A glutamate projects from a strand of the target, a dihydroorotase from Flavobacteriaceae, toward the first light-chain loop of an antibody Fv. All structures here are models, and every change in binding is computed, not observed in an experiment.

Target sequence: MIKYLIIFLFSVSFLNAQTYTSETSVEVRVGDLFEIGKPKAKAYKHIDFPKANFIIKKGGIANYKNTEGELVVVTAIKEKKNGVTQVYIRRNDGGRFFGSHTVVKADVNQALSAGELRVL

Starting Fv: VH: EVQLVQSGAEVKKPGASVKVSCKASGFTFTDAIFHWVRQRPGQGLEWIGWIFAENGNTMFDPKFQGKARITVDASISTAYLELSRLRSDDTAVYYCSRNLNDYWGQGTLVTVSS VL: AVVMTQTPLSLPVTLGQPASISCKSSQSLQTSYGKNLLNWFQQRPGQSPKRLIYLASKRASGVPDRFSGSGSGTDFTLKISRVEAEDLGVYYCWQDIRMPLTFGQGTKLEIK

The predicted pose of the binder on its target:
């Protein structure tokens, strides 16, 4: 399971140019579960939540703080050209983020390092 | 308003395959996570796996990996479970469910006997 | 995989009396934010399963208040304050914190 892989992999941060010091790649699979954590700044940097005007247009409530603690499941994985692992996540309970958006993207390793996603 | 209607009972011989359908209505099909659960006679529930209707990606309990195949056809709002190389201990009721909550199909009995 | 153990497996009851079912998990079902990912299903004879309780203690829509769930971590309980005839059937606990999703063996609630 991913929790055991994270413990095993945390000791490896040896890439040069854009070092992920203390960051280690988590081997992520479709179906893996995470919990949305707290952003370090005013907004989530590594989870690509829609902007408030798009949420409201779809009849949603733009309350980003309400996502904290939400359980999410990885529905797809994509490697970006720059080597960043991007995941597609949705709520584990089958609901929509903000009542409006089913799926959002996240840079999974960056989100984990920043505390924006947490392992269960 | 939400309904999941499954295909009818099947009788199969060992070694055959079966495909069970689950027709969904009353919600946006691509928002769903469809689960398949089986219940062998006199036994409890076993999770088989799920599919994200939005992209077709699946996850299975390891004991069903390679045995079960789960698919969707969004054009007819239908999820499918296919089981291969049937054995007598695959005799069970098979349920589809949206998100493992109040929305369940009625179940499909698959009987495997020689 | 997380092993879910229910006790008892058979629970004879008298109508109007309380009933209590235990569920233990081999691993904690509690998240870092304190949610317990433990659910209870009811399956009446000849019917599909129905969700009773989610997040250990929250009743699903339409579930009577005589049903209550409690517990945390690895130890959980479903209680029925006064058993009615419609409550007879099999009750399952299950967890959705780790894949694969796993169920307890079930507890059959039946008349003495």
């Amino acid at each position: 399971m991913i929790k055991y892989l994270i413990i095993f992999l945390f000791s490896v941060s040896f890439l040069n140019a854009q070092t992920y010091t203390s960051e280690t790649s988590v081997e992520v699979r479709v179906g893996d579960l995470f919990e949305i954590g707290k952003p370090k700044a005013k907004a989530y940097k590594h989870i690509d939540f829609p902007k408030a005007n798009f949420i409201i247009k779809k009849g949603g409530i733009a309350n980003y703080k309400n996502t904290e603690g939400e359980l999410v499941v990885v529905t797809a994985i994509k490697e970006k050209k720059n080597g960043v692992t991007q995941v597609y996540i949705r709520r584990n309970d089958g609901g929509r983020f903000f009542g409006s958006h089913t799926v959002v993207k996240a840079d999974v390793n960056q989100a984990l390092s920043a505390g924006e996603l947490r392992v269960l | 308003e939400v309904q999941l209607v499954q295909s009818g009972a099947e009788v199969k011989k060992p070694g055959a395959s079966v495909k069970v359908s689950c027709k969904a209505s009353g919600f946006t099909f691509t928002d769903a996570i469809f689960h398949w659960v089986r219940q062998r006679p006199g036994q409890g529930l076993e999770w088989i796996g799920w599919i994200f209707a939005e992209n077709g990606n699946t996850m299975f309990d390891p004991k069903f990996q390679g045995k079960a195949r789960i698919t969707v056809d969004a054009s007819i709002s239908t999820a499918y479970l296919e089981l291969s190389r049937l054995r007598s201990d695959d005799t069970a009721v098979y349920y589809c469910s949206r998100n493992l909550n109040d929305y369940w199909g009625q179940g499909t009995l698959v009987t495997v006997s020689s | 995989a997380v092993v879910m153990t229910q006790t008892p497996l058979s629970l004879p009851v008298t109508l109007g009396q309380p009933a209590s079912i235990s569920c233990k998990s081999s691993q904690s079902l509690q998240t870092s934010y304190g949610k317990n990912l433990l659910n209870w299903f009811q399956q009446r004879p000849g019917q599909s399963p129905k969700r009773l309780i989610y997040l250990a203690s929250k009743r699903a829509s339409g579930v009577p208040d005589r049903f209550s769930g409690s517990g945390s971590g690895t130890d959980f309980t479903l209680k029925i304050s006064r058993v009615e005839a419609e409550d007879l059937g099999v009750y399952y606990c299950w967890q959705d914190i780790r894949m694969p999703l796993t169920f307890g063996q079930g507890t059959k609630l039946e008349i003495k």

Numbering runs sequentially along each chain, not by an antibody scheme. Antibody residues are marked VH or VL, and unmarked residues belong to the target. Initially the glutamate, Glu35, is hydrogen-bonded to VL Thr31 and VL Ser32, while the heavy chain covers Val73, Thr75 and Arg90. Each step modifies the best design so far, called the template.

## Step 1: VH 33 and VL 32

VH Ile33Met and VL Ser32Trp together give a predicted gain in binding. In CDR-L1, tryptophan replaces the serine's hydrogen bond to Glu35 with one involving the backbone, and lies against Arg118, which VL Tyr33 leaves. In CDR-H1, isoleucine rested on Arg90, whereas methionine only grazes it and Val73. VH Trp50 also moves from Val73 to Val30 and Gly31. An indole suits an arginine neighbour, but neither substitution can be credited separately. Both enter the template.

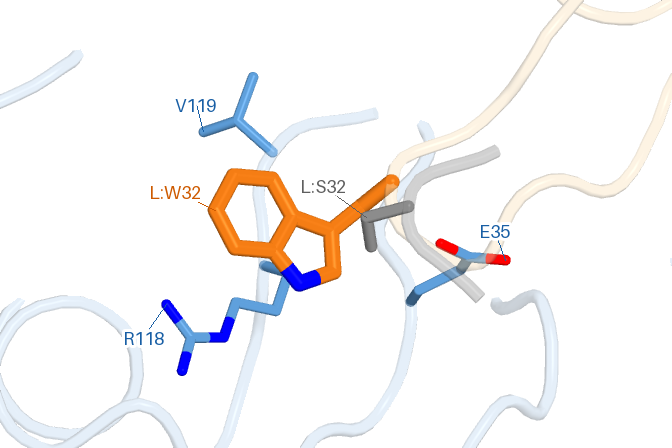
VL Ser32Trp beside Glu35, Arg118 and Val119, with the old side chain gray, the new one orange and target residues blue. Here and below, any dashes link polar atoms that lie close in one sampled model; only those that persist from model to model count as bonds in the text.

## Step 2: VH 52

VH Phe52Trp is predicted to impair binding. Either ring in this CDR-H2 position contacts Thr75 and Arg90, and VH Asn57 now reaches Val30. The contacts do not explain the loss, although the larger ring may be harder to accommodate. The template is unchanged.

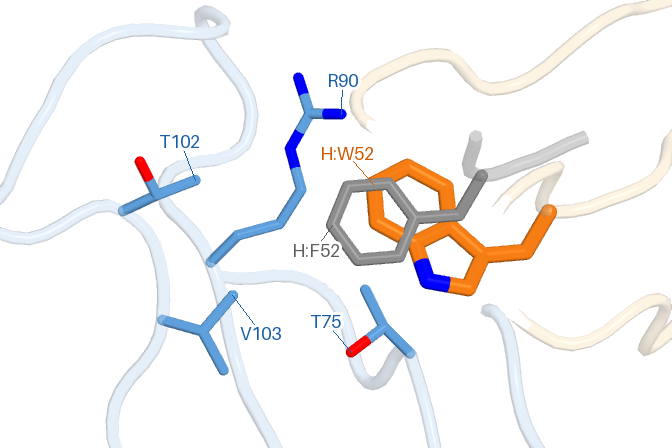
VH Phe52Trp with Thr75, Arg90, Thr102 and Val103.

## Step 3: VH 32 and VL 31

Combining VH Ala32Ser with VL Thr31Tyr brings a large predicted loss, and the complex can no longer be modelled reliably. The alanine only brushed Arg90, but the threonine hydrogen-bonded to Glu35 and fitted against it and Leu120. Tyrosine is plausibly too long for that space, though the serine may contribute. Neither is kept.

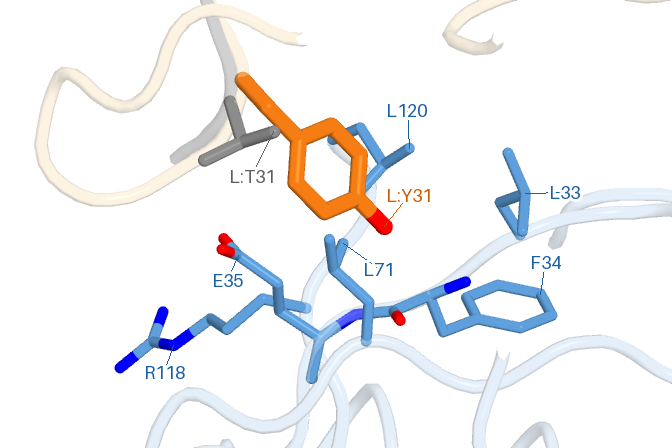
VL Thr31Tyr laid onto the template's pose, near Leu33, Glu35 and Leu120.

## Step 4: VH 100

VH Leu100Gln is predicted to improve binding. The CDR-H3 leucine had no lasting contact with the target, while glutamine hydrogen-bonds to Asn92 and lies along it and Asp93. VH Met33 also reaches Asn92, and VH Trp50 shifts from Val30 back to Val73. An amide probably suits this polar loop better than a hydrocarbon does, and the substitution is carried forward.

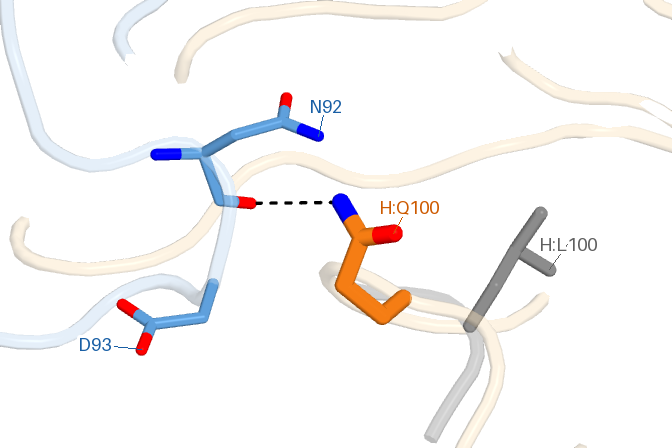
VH Leu100Gln with Asn92 and Asp93.

## Step 5: VL 32 and VL 99

A large predicted loss follows VL Trp32Met with VL Met99Ser. Methionine at VL 32 preserves the backbone hydrogen bond to Glu35 but gives up Arg118, and the salt bridge from VL Lys35 to Glu35 disappears. In CDR-L3, serine loses the methionine's faint contact with Gly31. The result is consistent with a useful aromatic face against Arg118, without isolating it. The template stands.

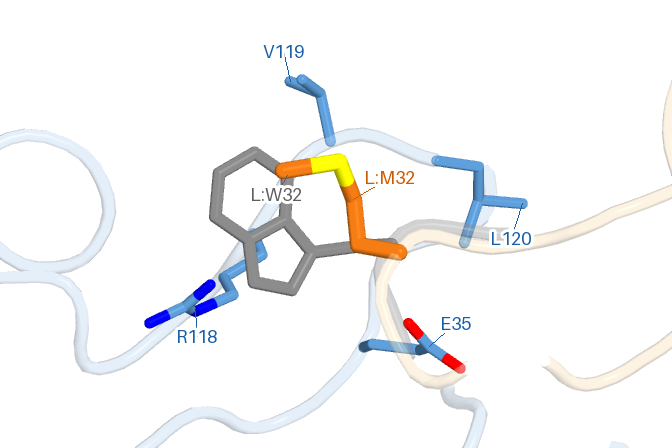
VL Trp32Met with Glu35, Arg118, Val119 and Leu120.

## Step 6: VL 31 and VL 98

VL Thr31Ser and VL Arg98Phe are predicted to impair binding severely. Serine still hydrogen-bonds to Glu35 but lacks the threonine's close fit against Glu35 and Leu120. The Fv shifts on the target, and VH Met33 leaves Asn92. The missing methyl group may matter, but so may VL 98, although neither residue there holds a steady target contact. Both are discarded.

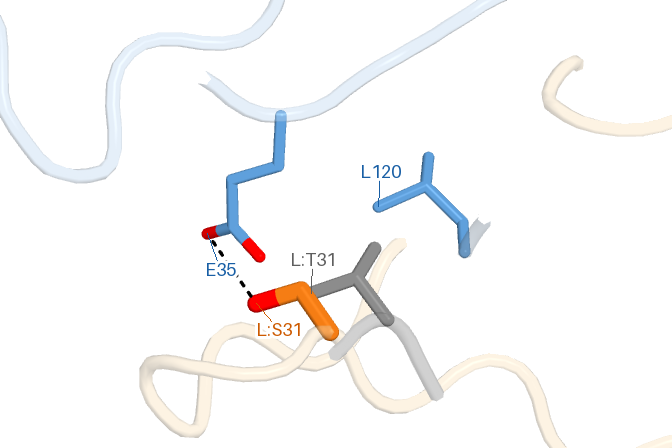
VL Thr31Ser with Glu35 and Leu120.

## Step 7: VH 57

VH Asn57Leu alone causes a large predicted loss and leaves the binding mode uncertain. The CDR-H2 asparagine hydrogen-bonded to the backbone of Thr75, which a leucine side chain cannot do. That bond probably helps anchor the loop on the strand, and asparagine stays.

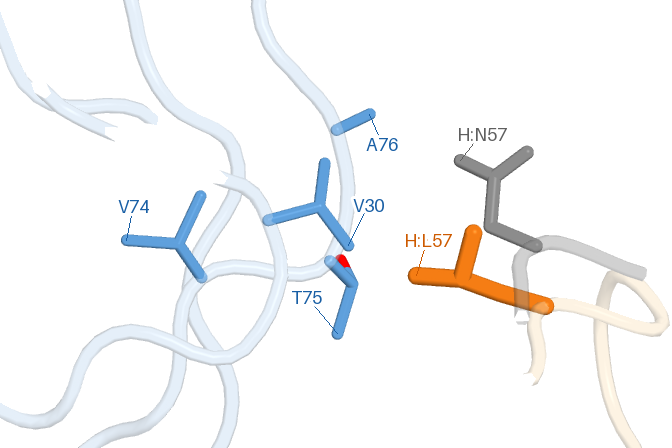
VH Asn57Leu with Val30, Val74, Thr75 and Ala76.

## Step 8: VL 31

With VL Thr31Ile, predicted binding falls sharply. Isoleucine keeps the Leu120 contact but loses both the hydrogen bond and the packing with Glu35. VL Tyr33 also loses its backbone bond to Glu35 and its contact with Gly37, while VL Trp32 gains a bond to the Val119 backbone. Taken with steps 3 and 6, this suggests that the position needs both a hydroxyl and a compact, branched shape. Threonine is retained.

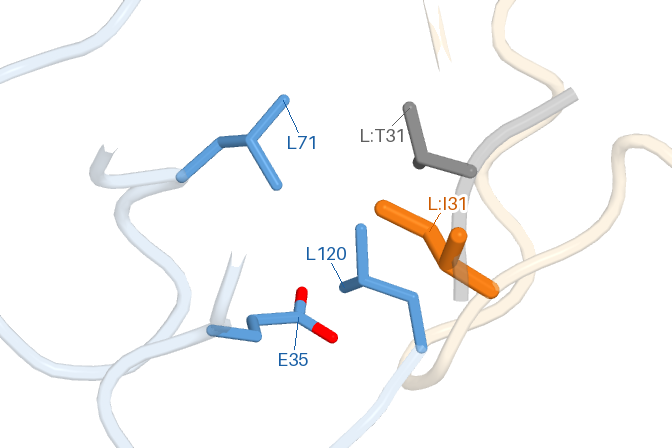
VL Thr31Ile with Glu35, Leu71 and Leu120.

## Step 9: VL 33

VL Tyr33Asp produces a large predicted loss, with no dependable model of the complex. Tyrosine lay across Glu35, Gly37, Glu68 and Gly69, hydrogen-bonding to Glu68 and, through the backbone, to Glu35. Aspartate probably cannot span this surface, and it brings negative charge close to the glutamates. It is not adopted.

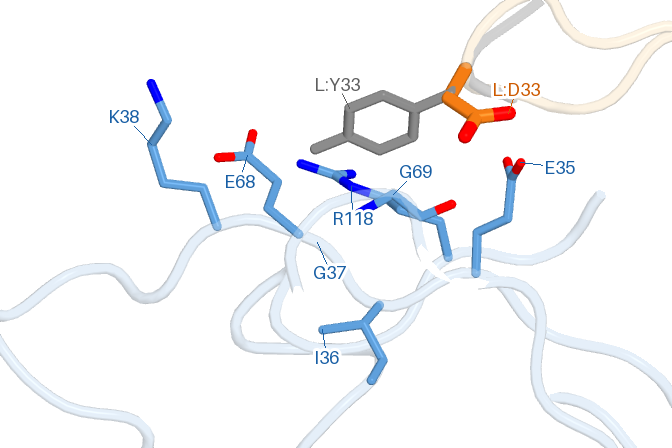
VL Tyr33Asp laid onto the template's pose, near Glu35, Gly37, Glu68 and Gly69.

## Step 10: VH 57 and VL 37

Pairing VH Asn57Lys with VL Leu37Ala is predicted to impair binding greatly, and the Fv's placement becomes unreliable. Lysine is a long, flexible substitute for the amide that bonded to the Thr75 backbone, and alanine is probably too short to reach Leu71 as leucine did. Either could be responsible, and the template remains as it was.

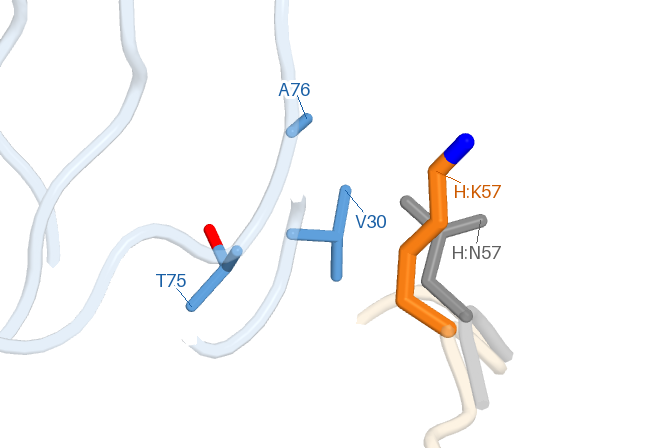
VH Asn57Lys laid onto the template's pose, near Val30, Thr75 and Ala76.

## Step 11: VH 55 and VL 33

For VH Asn55Tyr with VL Tyr33Trp, the predicted loss is large, and no trustworthy arrangement of the complex emerges. The asparagine also bonded to the Thr75 backbone, a geometry tyrosine is unlikely to reproduce. Tryptophan keeps an aromatic ring at VL 33 but is bulkier and lacks a hydroxyl to offer Glu68. Their effects cannot be separated, and both are dropped.

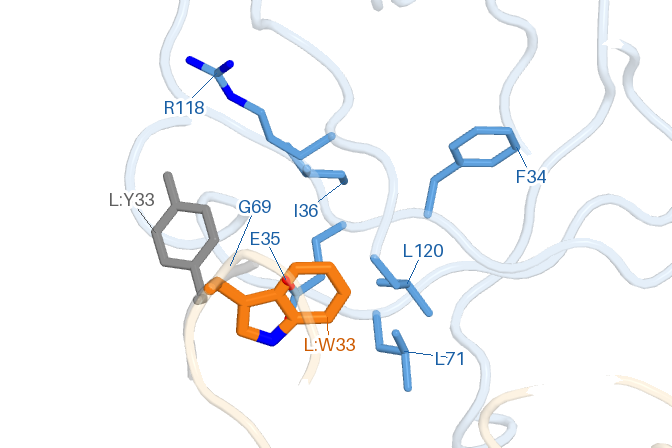
VL Tyr33Trp laid onto the template's pose, near Glu35, Gly69, Leu71 and Arg118.

## Step 12: VH 30 and VH 52

VH Thr30Tyr and VH Phe52Pro yield a predicted gain. The CDR-H1 threonine only skimmed Arg90, whereas tyrosine rests against Thr102. Proline keeps Thr75 but relinquishes the phenylalanine's contacts with Val30, Val73 and Arg90. VH Met33 now settles on Val73 and Arg90, and VH Asp31 against Arg96. A smaller residue at VH 52 may let CDR-H1 sit closer, which would agree with step 2, though the tyrosine could equally explain the gain. Both join the template.

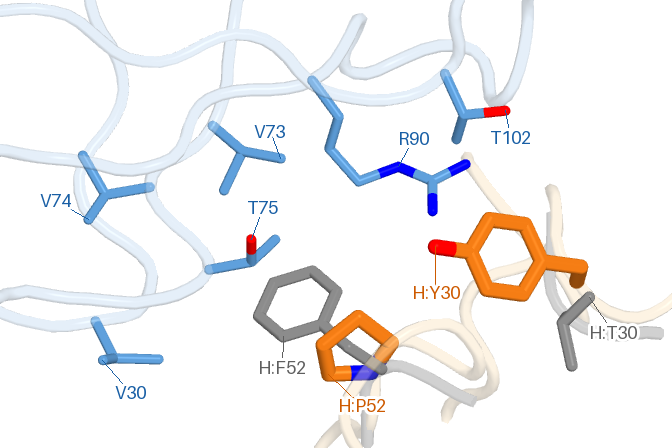
VH Thr30Tyr and VH Phe52Pro with Val73, Thr75, Arg90 and Thr102.

## Step 13: VL 97

VL Ile97Phe leaves predicted binding essentially unchanged. Both side chains in this CDR-L3 position meet Leu120, so the larger ring apparently adds little to an existing hydrophobic contact. Isoleucine stays.

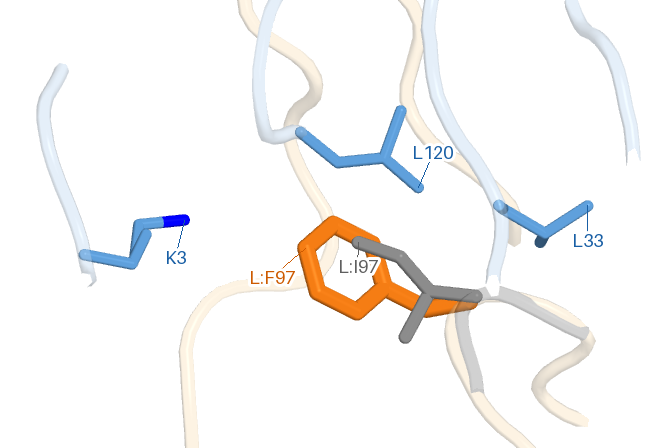
VL Ile97Phe with Lys3, Leu33 and Leu120.

## Step 14: VL 35

VL Lys35Arg makes no appreciable difference to predicted binding. Arginine reproduces the salt bridge to Glu35 and the hydrogen bond to the Gly69 backbone, suggesting that either long cation serves. The template keeps lysine.

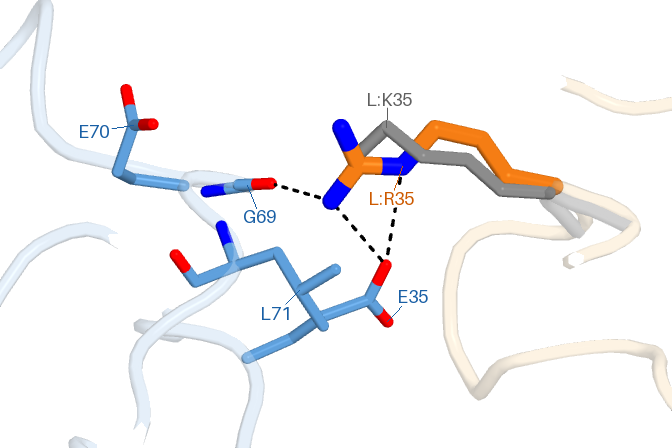
VL Lys35Arg with Glu35, Gly69, Glu70 and Leu71.

## Step 15: VH 99 and VL 37

VH Asn99Leu with VL Leu37Phe is predicted to be about neutral. Phenylalanine maintains the Leu71 contact, while the CDR-H3 leucine loses the asparagine's contact with Asp93. VH Tyr30 gains a backbone bond to Arg90, and VH Asn101 engages Gly94. Meanwhile packing is lost between VH Asp31 and Arg96, VH Met33 and Asn92, and VH Glu54 and Thr75. These changes may offset one another, and neither substitution is kept.

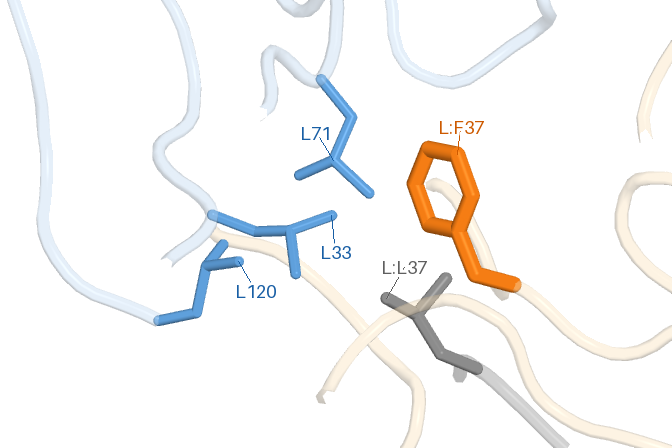
VL Leu37Phe with Leu33, Leu71 and Leu120.

## What the predictions favor

The best design is the template from step 12, carrying VH Thr30Tyr, VH Ile33Met, VH Phe52Pro, VH Leu100Gln and VL Ser32Trp. Its interface is modelled with confidence, and it is predicted to bind far better than the starting Fv.

Final Fv: VH: EVQLVQSGAEVKKPGASVKVSCKASGFTFYDAMFHWVRQRPGQGLEWIGWIPAENGNTMFDPKFQGKARITVDASISTAYLELSRLRSDDTAVYYCSRNQNDYWGQGTLVTVSS VL: AVVMTQTPLSLPVTLGQPASISCKSSQSLQTWYGKNLLNWFQQRPGQSPKRLIYLASKRASGVPDRFSGSGSGTDFTLKISRVEAEDLGVYYCWQDIRMPLTFGQGTKLEIK

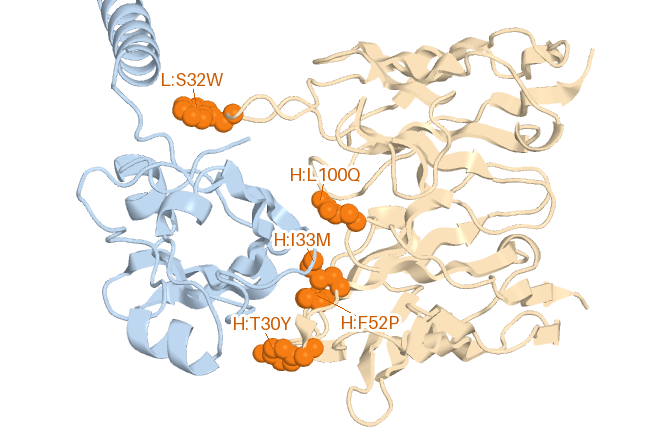
The final complex, with the target pale blue, the Fv pale orange and side chains that differ from the start as orange spheres.

Around Glu35, the predictions favor threonine at VL 31, tryptophan at VL 32 against Arg118, tyrosine at VL 33 reaching Glu68, and a cation at VL 35. Hydrophobic residues at VL 37 and VL 97 cover Leu71 and Leu120, with no evident benefit from enlargement.

On the heavy chain, they favor short amides at VH 55 and VH 57 for the Thr75 backbone, and glutamine at VH 100 beside Asn92 and Asp93. VH Asp31 and VH Glu54 form salt bridges with Arg96 and Arg90 respectively, though neither was varied. VH Tyr30, VH Met33, VH Pro52 and VL Trp32 are supported only in combinations.

The clearest things to avoid are purely hydrophobic replacements at VL 31 or VH 57, an acid at VL 33, and added bulk at VH 52.